Researcher: The target is a fatty acid-binding protein from Gamasina, with this sequence: MSQFIGSWKLTESEKFDDLLSEMGVGFVLRKFAQTATPTVNISQDGDKWKLETVTSLKTSVIEFKMGEEFVEKRLDGNDVRSIMTLEGDKMIQKQFPNEAKKLKEVLITRWVDGSTLHVLAECNKVSSTRKYAKQ

The starting minibinder is: SLLEDLRKFVQPVAEDMKNKKFARELIEVLDDKEAKNARDLSDKLLVFLRKKAQDPDAKENAEELIDFIEDVIERYENQ

Predicted complex (target, then binder):
């Protein structure tokens, strides 16, 4: 069973507004993101992974296989092509840029340390760190 | 409840808007005690916001709020 499997509740967030601004996410959605305390549920069935993000108003789900491109919907409703890989003890998510829509590349690195899920998100020269406690 | 969650999420948006007239009017709609449930509040918000989307100074924020609220309603009604 992967260390990522479980239910994870947001406990710490740093520079997430700056990251979302660099990604081009609008003011309204950035304020919603600042007030949300999501739970992230990660599960696996064979080689198929599921990452579900739950808030009181919205739930999003991505389903993927490691190393295979998939399409996901960003917070702002933009579709982005993504790929998820496991590299050592880290889960690496790359959201590809789309110049026609002015969408920048985003790199998200996740790792588990004890009962804490760490999430580092990077866009251009802006980074954000979030921590989730295992439930 | 969904009604209280809607108010909780829209309130900080209104408080931090640069357009303070729009913000005050939005807060007045959020505080409408005659709204009976989340759908009723959402309908009132959408009527107000669609009018604000015609004002160039409010348009961007109004349109983004409309999109958010419509998405919330759609997902709630599909559960």
């Amino acid at each position: 069973m992967s260390q990522f499997i479980g239910s994870w509740k947001l406990t710490e967030s740093e520079k997430f507004d700056d990251l979302l601004s660099e990604m081009g996410v609008g003011f309204v959605l950035r304020k919603f993101a600042q007030t949300a305390t999501p739970t992230v549920n990660i599960s696996q069935d064979g080689d198929k992974w599921k990452l579900e993000t739950v808030t009181s108003l919205k739930t999003s789900v991505i389903e993927f296989k490691m190393g295979e491109e998939f399409v996901e919907k960003r917070l702002d409703g933009n579709d982005v092509r993504s790929i998820m890989t496991l590299e050592g003890d880290k889960m690496i998510q790359k959201q590809f840029p789309n110049e026609a829509k002015k969408l920048k590349e985003v790199l998200i690195t996740r790792w588990v340390d004890g009962s804490t899920l760490h999430v580092l998100a990077e866009c251009n020269k802006v980074s954000s760190t979030r921590k989730y406690a295992k439930q | 409840s969904l009604l209280e969650d809607l108010r909780k999420f829209v309130q900080p948006v209104a408080e931090d808007m640069k357009n303070k007239k729009f913000a005050r009017e939005l807060i007045e709609v959020l505080d409408d005690k005659e709204a009976k449930n989340a759908r009723d509040l959402s309908d009132k918000l959408l009527v107000f916001l669609r009018k604000k989307a015609q004002d160039p100074d409010a348009k961007e924020n109004a349109e983004e709020l409309i999109d958010f609220i419509e998405d919330v309603i759609e997902r709630y009604e599909n559960q």

Modeller: Every structure and outcome here is a model's prediction, untested by experiment.

Researcher: The first candidate carries Leu6Lys, in the binder's first helix, where the leucine only grazes target Leu57. Is it predicted to make the binder less effective than the starting design, our reference?

Modeller: Yes, far less effective. No reliable bound arrangement emerges. So marginal a contact hardly explains that, but the leucine may support the binder's own core, where a charge would be costly.

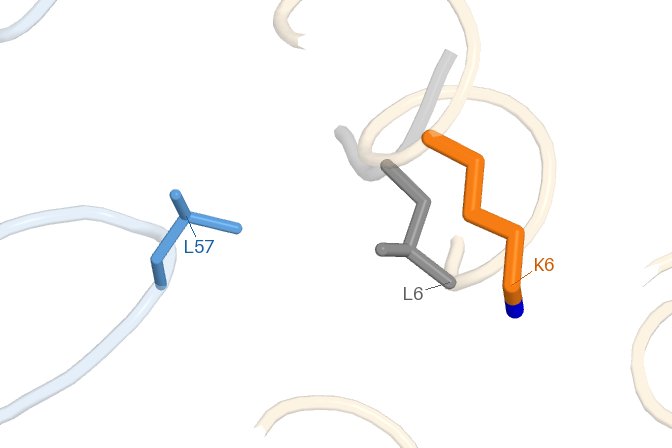
Binder Leu6Lys beside target Leu57, with the old side chain in gray, the new one in orange and the target's residues in blue. Dashes in these pictures mark polar contacts in a single prediction; the discussion ignores those that don't recur across predictions.

Researcher: Binder Phe68, in the fourth helix, rests against target Phe32, Leu57 and Lys58. Can you tell me whether Phe68Tyr makes a weaker binder?

Modeller: Yes, a much weaker one in the prediction. Tyrosine still meets target Phe32 and Leu57 but loses Lys58. Its added hydroxyl probably fits poorly among these greasy side chains, where it would have to shed water.

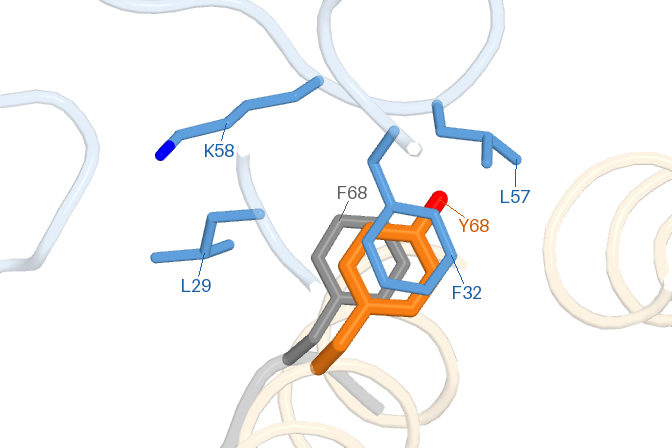
Binder Phe68Tyr with target Leu29, Phe32, Leu57 and Lys58.

Researcher: Binder Phe9, in the first helix, touches target Phe32, Thr35 and Leu57, while binder Arg75, in the fourth, lies against target Lys58. Does a candidate with Phe9Leu and Arg75Glu lose affinity?

Modeller: Yes, much of the predicted affinity is lost, and the binder cannot be placed with confidence. Removing an aromatic ring or reversing a charge could each be responsible, and this pairing cannot separate them.

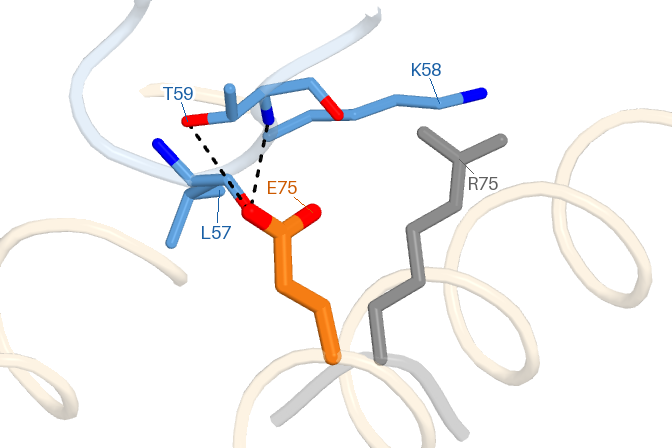
Binder Arg75Glu with target Leu57, Lys58 and Thr59.

Researcher: Binder Glu64, in the fourth helix, sits against target Gly26 and Val28 and hydrogen-bonds to the backbone of Val28 and Leu29. Would Glu64Tyr bind less well than the reference?

Modeller: Yes, it is expected to bind far less well, with no dependable docking. Glutamate seems to cap the start of a target helix, where backbone NH groups need partners. A bulky ring probably cannot do the same.

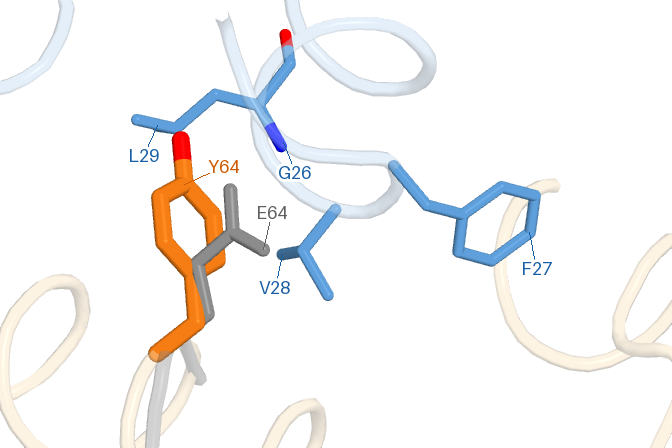
Binder Glu64Tyr, overlaid on the reference's pose, with target Gly26, Phe27, Val28 and Leu29.

Researcher: Binder Val13, in the first helix, contacts target Val28 and Lys31, and binder Val72, in the fourth, contacts target Leu57. Suppose Val13Gln and Val72Tyr were both present. Would this be a poorer binder?

Modeller: Yes, a far poorer one as modelled, and its position on the target is uncertain. Two compact, nonpolar side chains become larger and more polar. Crowding or buried polarity is plausible, but neither replacement can be singled out.

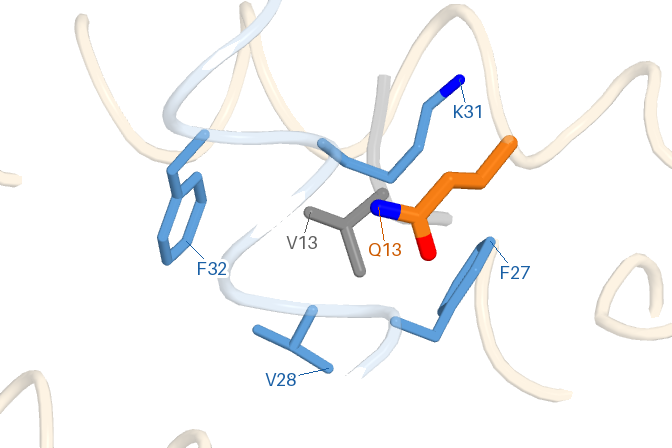
Binder Val13Gln, overlaid on the reference's pose, with target Phe27, Val28, Lys31 and Phe32.

Researcher: Binder Glu64 bonds to the target's backbone, and binder Phe68 meets target Phe32, Leu57 and Lys58. Do Glu64Ile and Phe68Ile together render the binder less effective?

Modeller: Yes, far less effective by prediction, with no convincing complex. Isoleucine offers neither glutamate's hydrogen-bond acceptors nor phenylalanine's broad face, so either loss, or both, may matter.

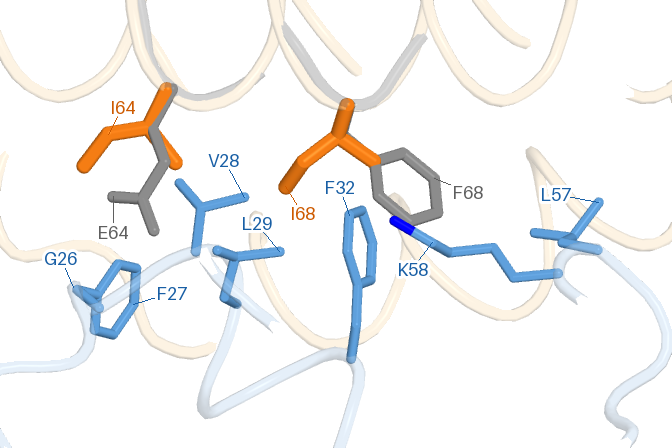
Binder Glu64Ile and Phe68Ile, overlaid on the reference's pose, with target Gly26 through Leu29, Phe32, Leu57 and Lys58.

Researcher: Binder Arg75 lies against Lys58, in a target loop. I wonder whether Arg75Gln makes a weaker binder.

Modeller: Not weaker; it is predicted to be stronger, in fact, and becomes the reference. Glutamine hydrogen-bonds to the backbone of target Thr59, and binder Val72 gains contact with target Lys58. The new bond probably helps, as may removing a positive charge beside that lysine.

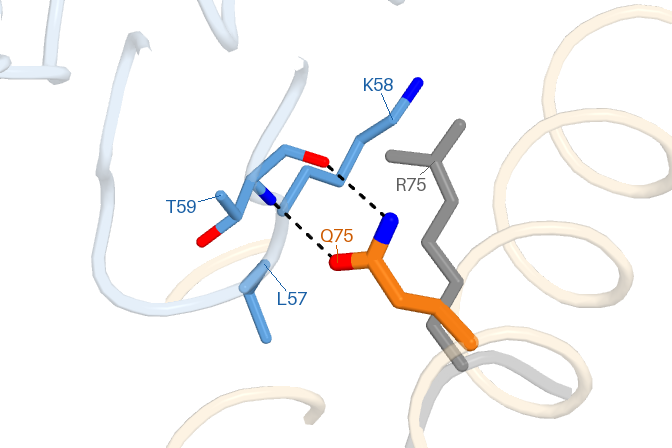
Binder Arg75Gln with target Leu57, Lys58 and Thr59.

Researcher: In this reference, binder Glu64 bonds to the backbone of target Phe27, Val28 and Leu29. Does the Glu64Lys candidate lose affinity?

Modeller: Yes, computed affinity is lost. The binder docks differently, with the lysine bonding to the backbone of target Ser56 and touching Leu57. A lysine side chain cannot accept hydrogen bonds from the helix's NH groups, which may be why it leaves that site.

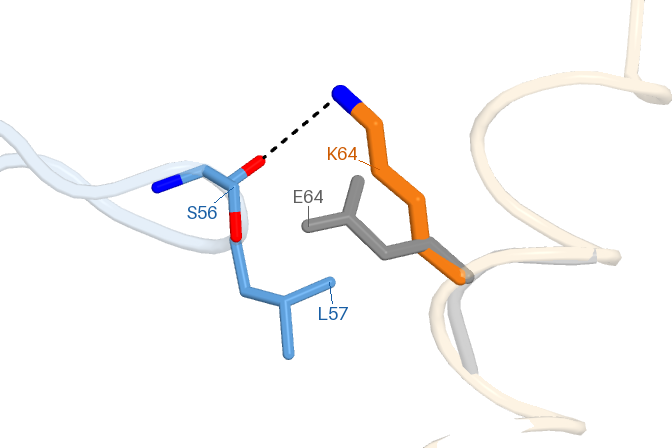
Binder Glu64Lys with target Ser56 and Leu57, the reference overlaid on the candidate's pose.

Researcher: Binder Phe9 now nestles against target Val28, Phe32 and Leu57. Would Phe9Leu on its own bind less well than the reference?

Modeller: Yes, far less well in the model. Leucine keeps target Phe32 and Leu57 but misses Val28. Binder Val13 picks up target Phe27 and Val28, while binder Phe68 and Val72 both lose target Lys58. The smaller side chain seems to let the interface shift, suggesting that the ring helps seat both helices.

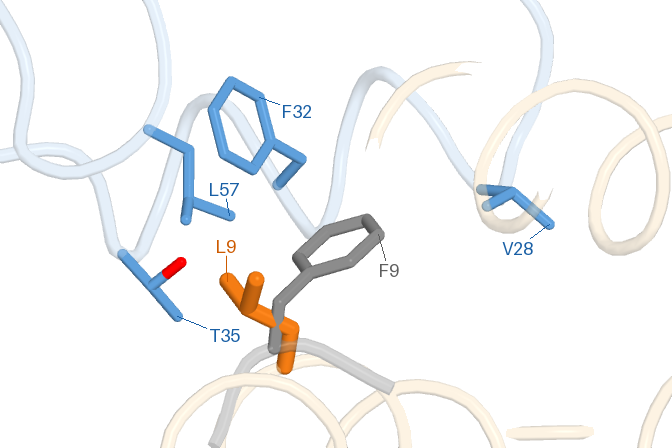
Binder Phe9Leu with target Val28, Phe32, Thr35 and Leu57.

Researcher: Suppose Glu64Trp were present, replacing the binder glutamate that holds the backbone of target Phe27 through Leu29. Would the binder become poorer?

Modeller: Yes, it is predicted to be much poorer. It adopts another orientation, in which tryptophan lies against target Phe32 and Leu57 and hydrogen-bonds to Ser56. These contacts apparently cannot make up for giving up the helix cap.

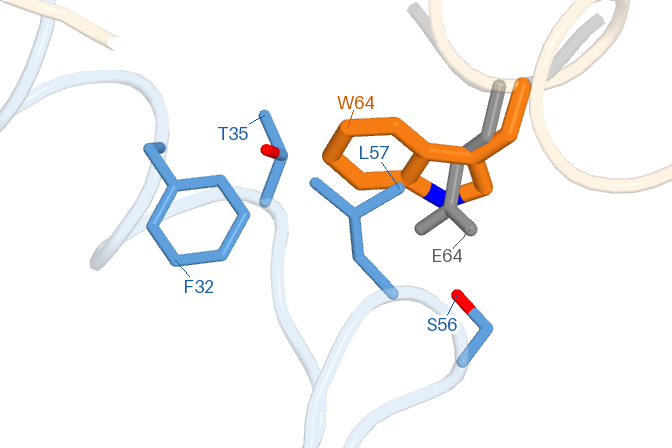
Binder Glu64Trp with target Phe32, Thr35, Ser56 and Leu57, the reference overlaid on the candidate's pose.

Researcher: Binder Val13 touches target Lys31 in the reference, and binder Phe68 sits among target Leu29, Phe32, Leu57 and Lys58. Do Val13Asp and Phe68His render the binder less effective?

Modeller: Yes, its modelled binding is far less effective, and no trustworthy placement results. Both replacements bring polarity to a largely oily interface, which is probably costly, though their separate shares are unknown.

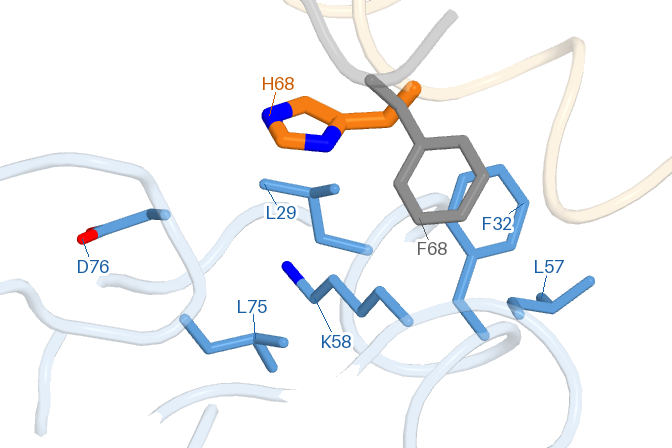
Binder Phe68His with target Leu29, Phe32, Leu57, Lys58, Leu75 and Asp76.

Researcher: Returning to binder Glu64 and its backbone bonds with target Phe27 through Leu29, might Glu64Asn make a weaker binder?

Modeller: Yes, a much weaker one is predicted, without a well-defined complex. Asparagine can accept hydrogen bonds, but it is uncharged and one carbon shorter, and it may simply fail to reach the target's backbone.

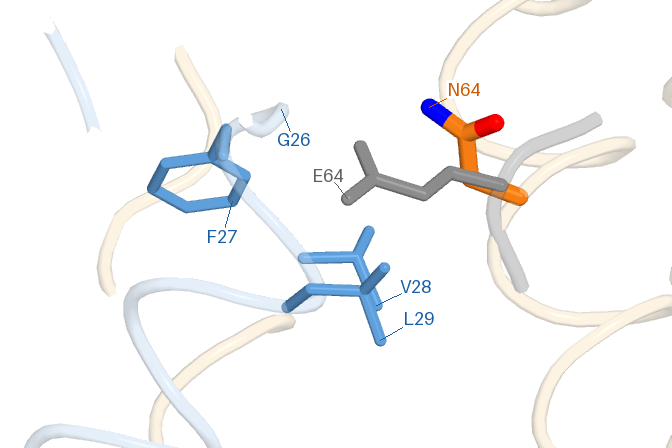
Binder Glu64Asn with target Gly26, Phe27, Val28 and Leu29.

Researcher: Next along the fourth helix, binder Leu65 leans on target Val28. Does the Leu65Val candidate lose affinity?

Modeller: Yes, predicted affinity falls sharply, and the docking becomes unreliable. Valine is still hydrophobic, but it is shorter and less favorable in a helix. It may leave a gap at target Val28 or unsettle the helix carrying binder Glu64 and Phe68.

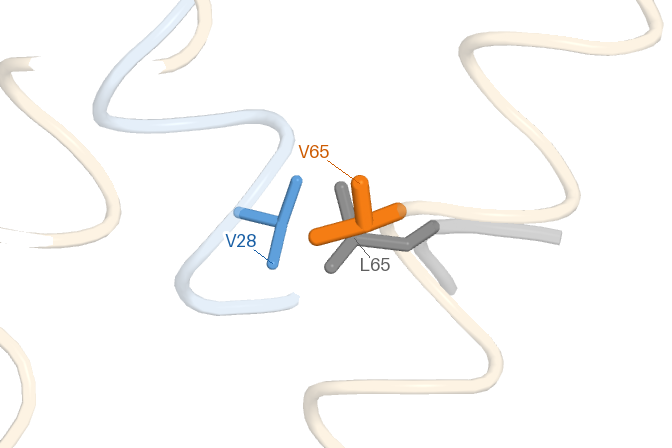
Binder Leu65Val with target Val28.

Researcher: Binder Asp5, in the first helix, touches the target's loop at Ser56 and Leu57. Would Asp5Asn bind less well than the reference?

Modeller: No, it is expected to bind better, and it joins Arg75Gln in a new reference. Asparagine keeps both contacts and adds a hydrogen bond to the backbone of target Ser56. The likely reason is that its amide can donate to a backbone carbonyl, which a charged aspartate cannot.

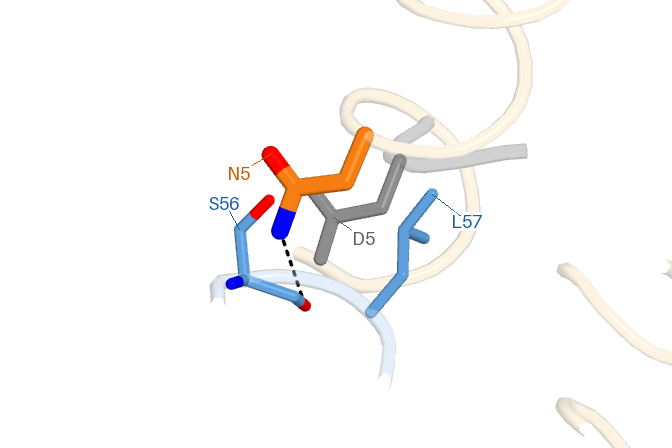
Binder Asp5Asn with target Ser56 and Leu57.

Researcher: Binder Pro12, in the first helix, only brushes target Lys31, and binder Lys21, in the second, has no consistent target contact. Suppose Pro12Thr and Lys21Arg were present. Would the binder be poorer?

Modeller: No, it is predicted to be better, and both pass into the reference. Threonine settles against target Lys31, while the arginine still has no regular partner on the target. Binder Leu2, Phe9 and Val13 gain contacts with target Leu57, Lys31 and Val28, respectively. Removing proline may let the first helix lie more snugly, but neither replacement appears alone, so the credit stays with the pair.

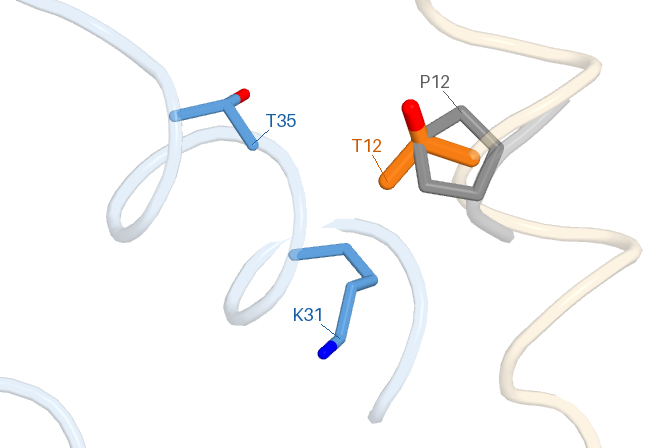
Binder Pro12Thr with target Lys31 and Thr35.

Researcher: Binder Val13 now meets target Val28 and Lys31. Does Val13Phe render the binder less effective?

Modeller: Yes, less effective in the prediction. The ring keeps both partners and adds target Phe27, and binder Phe68 reaches target Val28. However, binder Asp16 loses target Phe27, and binder Glu64 no longer presses against target Leu29. The extra bulk may gain its contacts by disturbing those nearby.

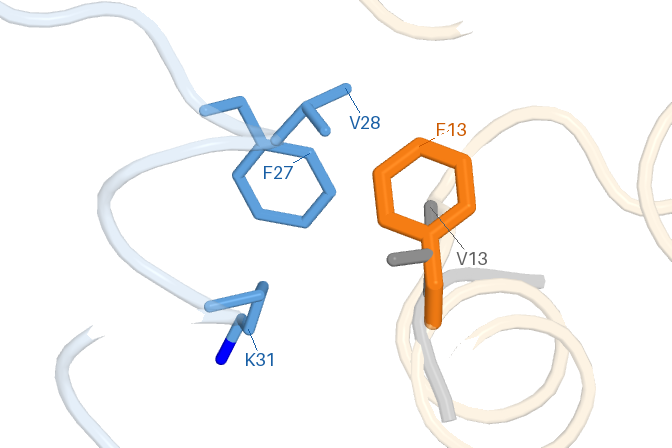
Binder Val13Phe with target Phe27, Val28 and Lys31.

Researcher: In the reference, binder Glu64 touches target Gly26, Val28 and Leu29 and bonds to the backbone of Phe27 through Leu29. Does the Glu64Gln candidate lose affinity?

Modeller: No, predicted affinity is roughly preserved, and the reference keeps glutamate. Glutamine still touches target Gly26 and Val28 and bonds to the backbone of Phe27 and Val28. It lets go of target Leu29, and binder Val13 loses target Val28. Alongside the other replacements here, this suggests that an accepting oxygen at the same reach matters more than negative charge.

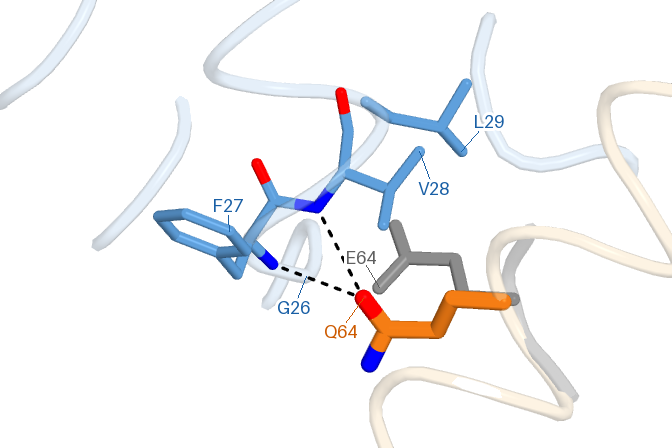
Binder Glu64Gln with target Gly26, Phe27, Val28 and Leu29.

Researcher: Which design comes out best overall?

Modeller: The one carrying Asp5Asn, Pro12Thr, Lys21Arg and Arg75Gln. It is predicted to bind far better than the starting design, with a confidently modelled interface. Its sequence is: SLLENLRKFVQTVAEDMKNKRFARELIEVLDDKEAKNARDLSDKLLVFLRKKAQDPDAKENAEELIDFIEDVIEQYENQ

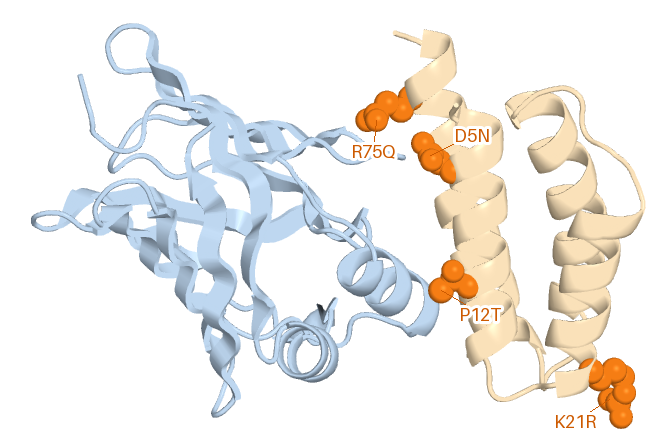
The whole final complex, with the target in pale blue, the binder in pale orange and the side chains that differ from the start as orange spheres.

Researcher: What does this target want from a binder?

Modeller: The predictions favor a hydrophobic center covering target Val28, Leu29, Phe32 and Leu57. On the binder, that means phenylalanine at 9 and 68 and leucine at 65, where even conservative replacements fare badly. Compact valines at 13 and 72 complete the patch, though 72 changes only as part of a pair.

Around that center, they favor hydrogen bonds to the target's backbone: binder glutamate or glutamine at 64 for the start of the target helix, binder Asn5 for target Ser56, and binder Gln75 for target Thr59. Binder Thr12 and Arg21 are favored together. Binder Asp16 and Asp71 form salt bridges with target Lys31 and Lys58, respectively, but no candidate probes their importance.

The predictions argue against lysine at binder position 6, a smaller side chain at 9 or 65, a bulky ring at 13, added polarity at 68, and anything at 64 that lacks glutamate's reach and an oxygen to accept hydrogen bonds.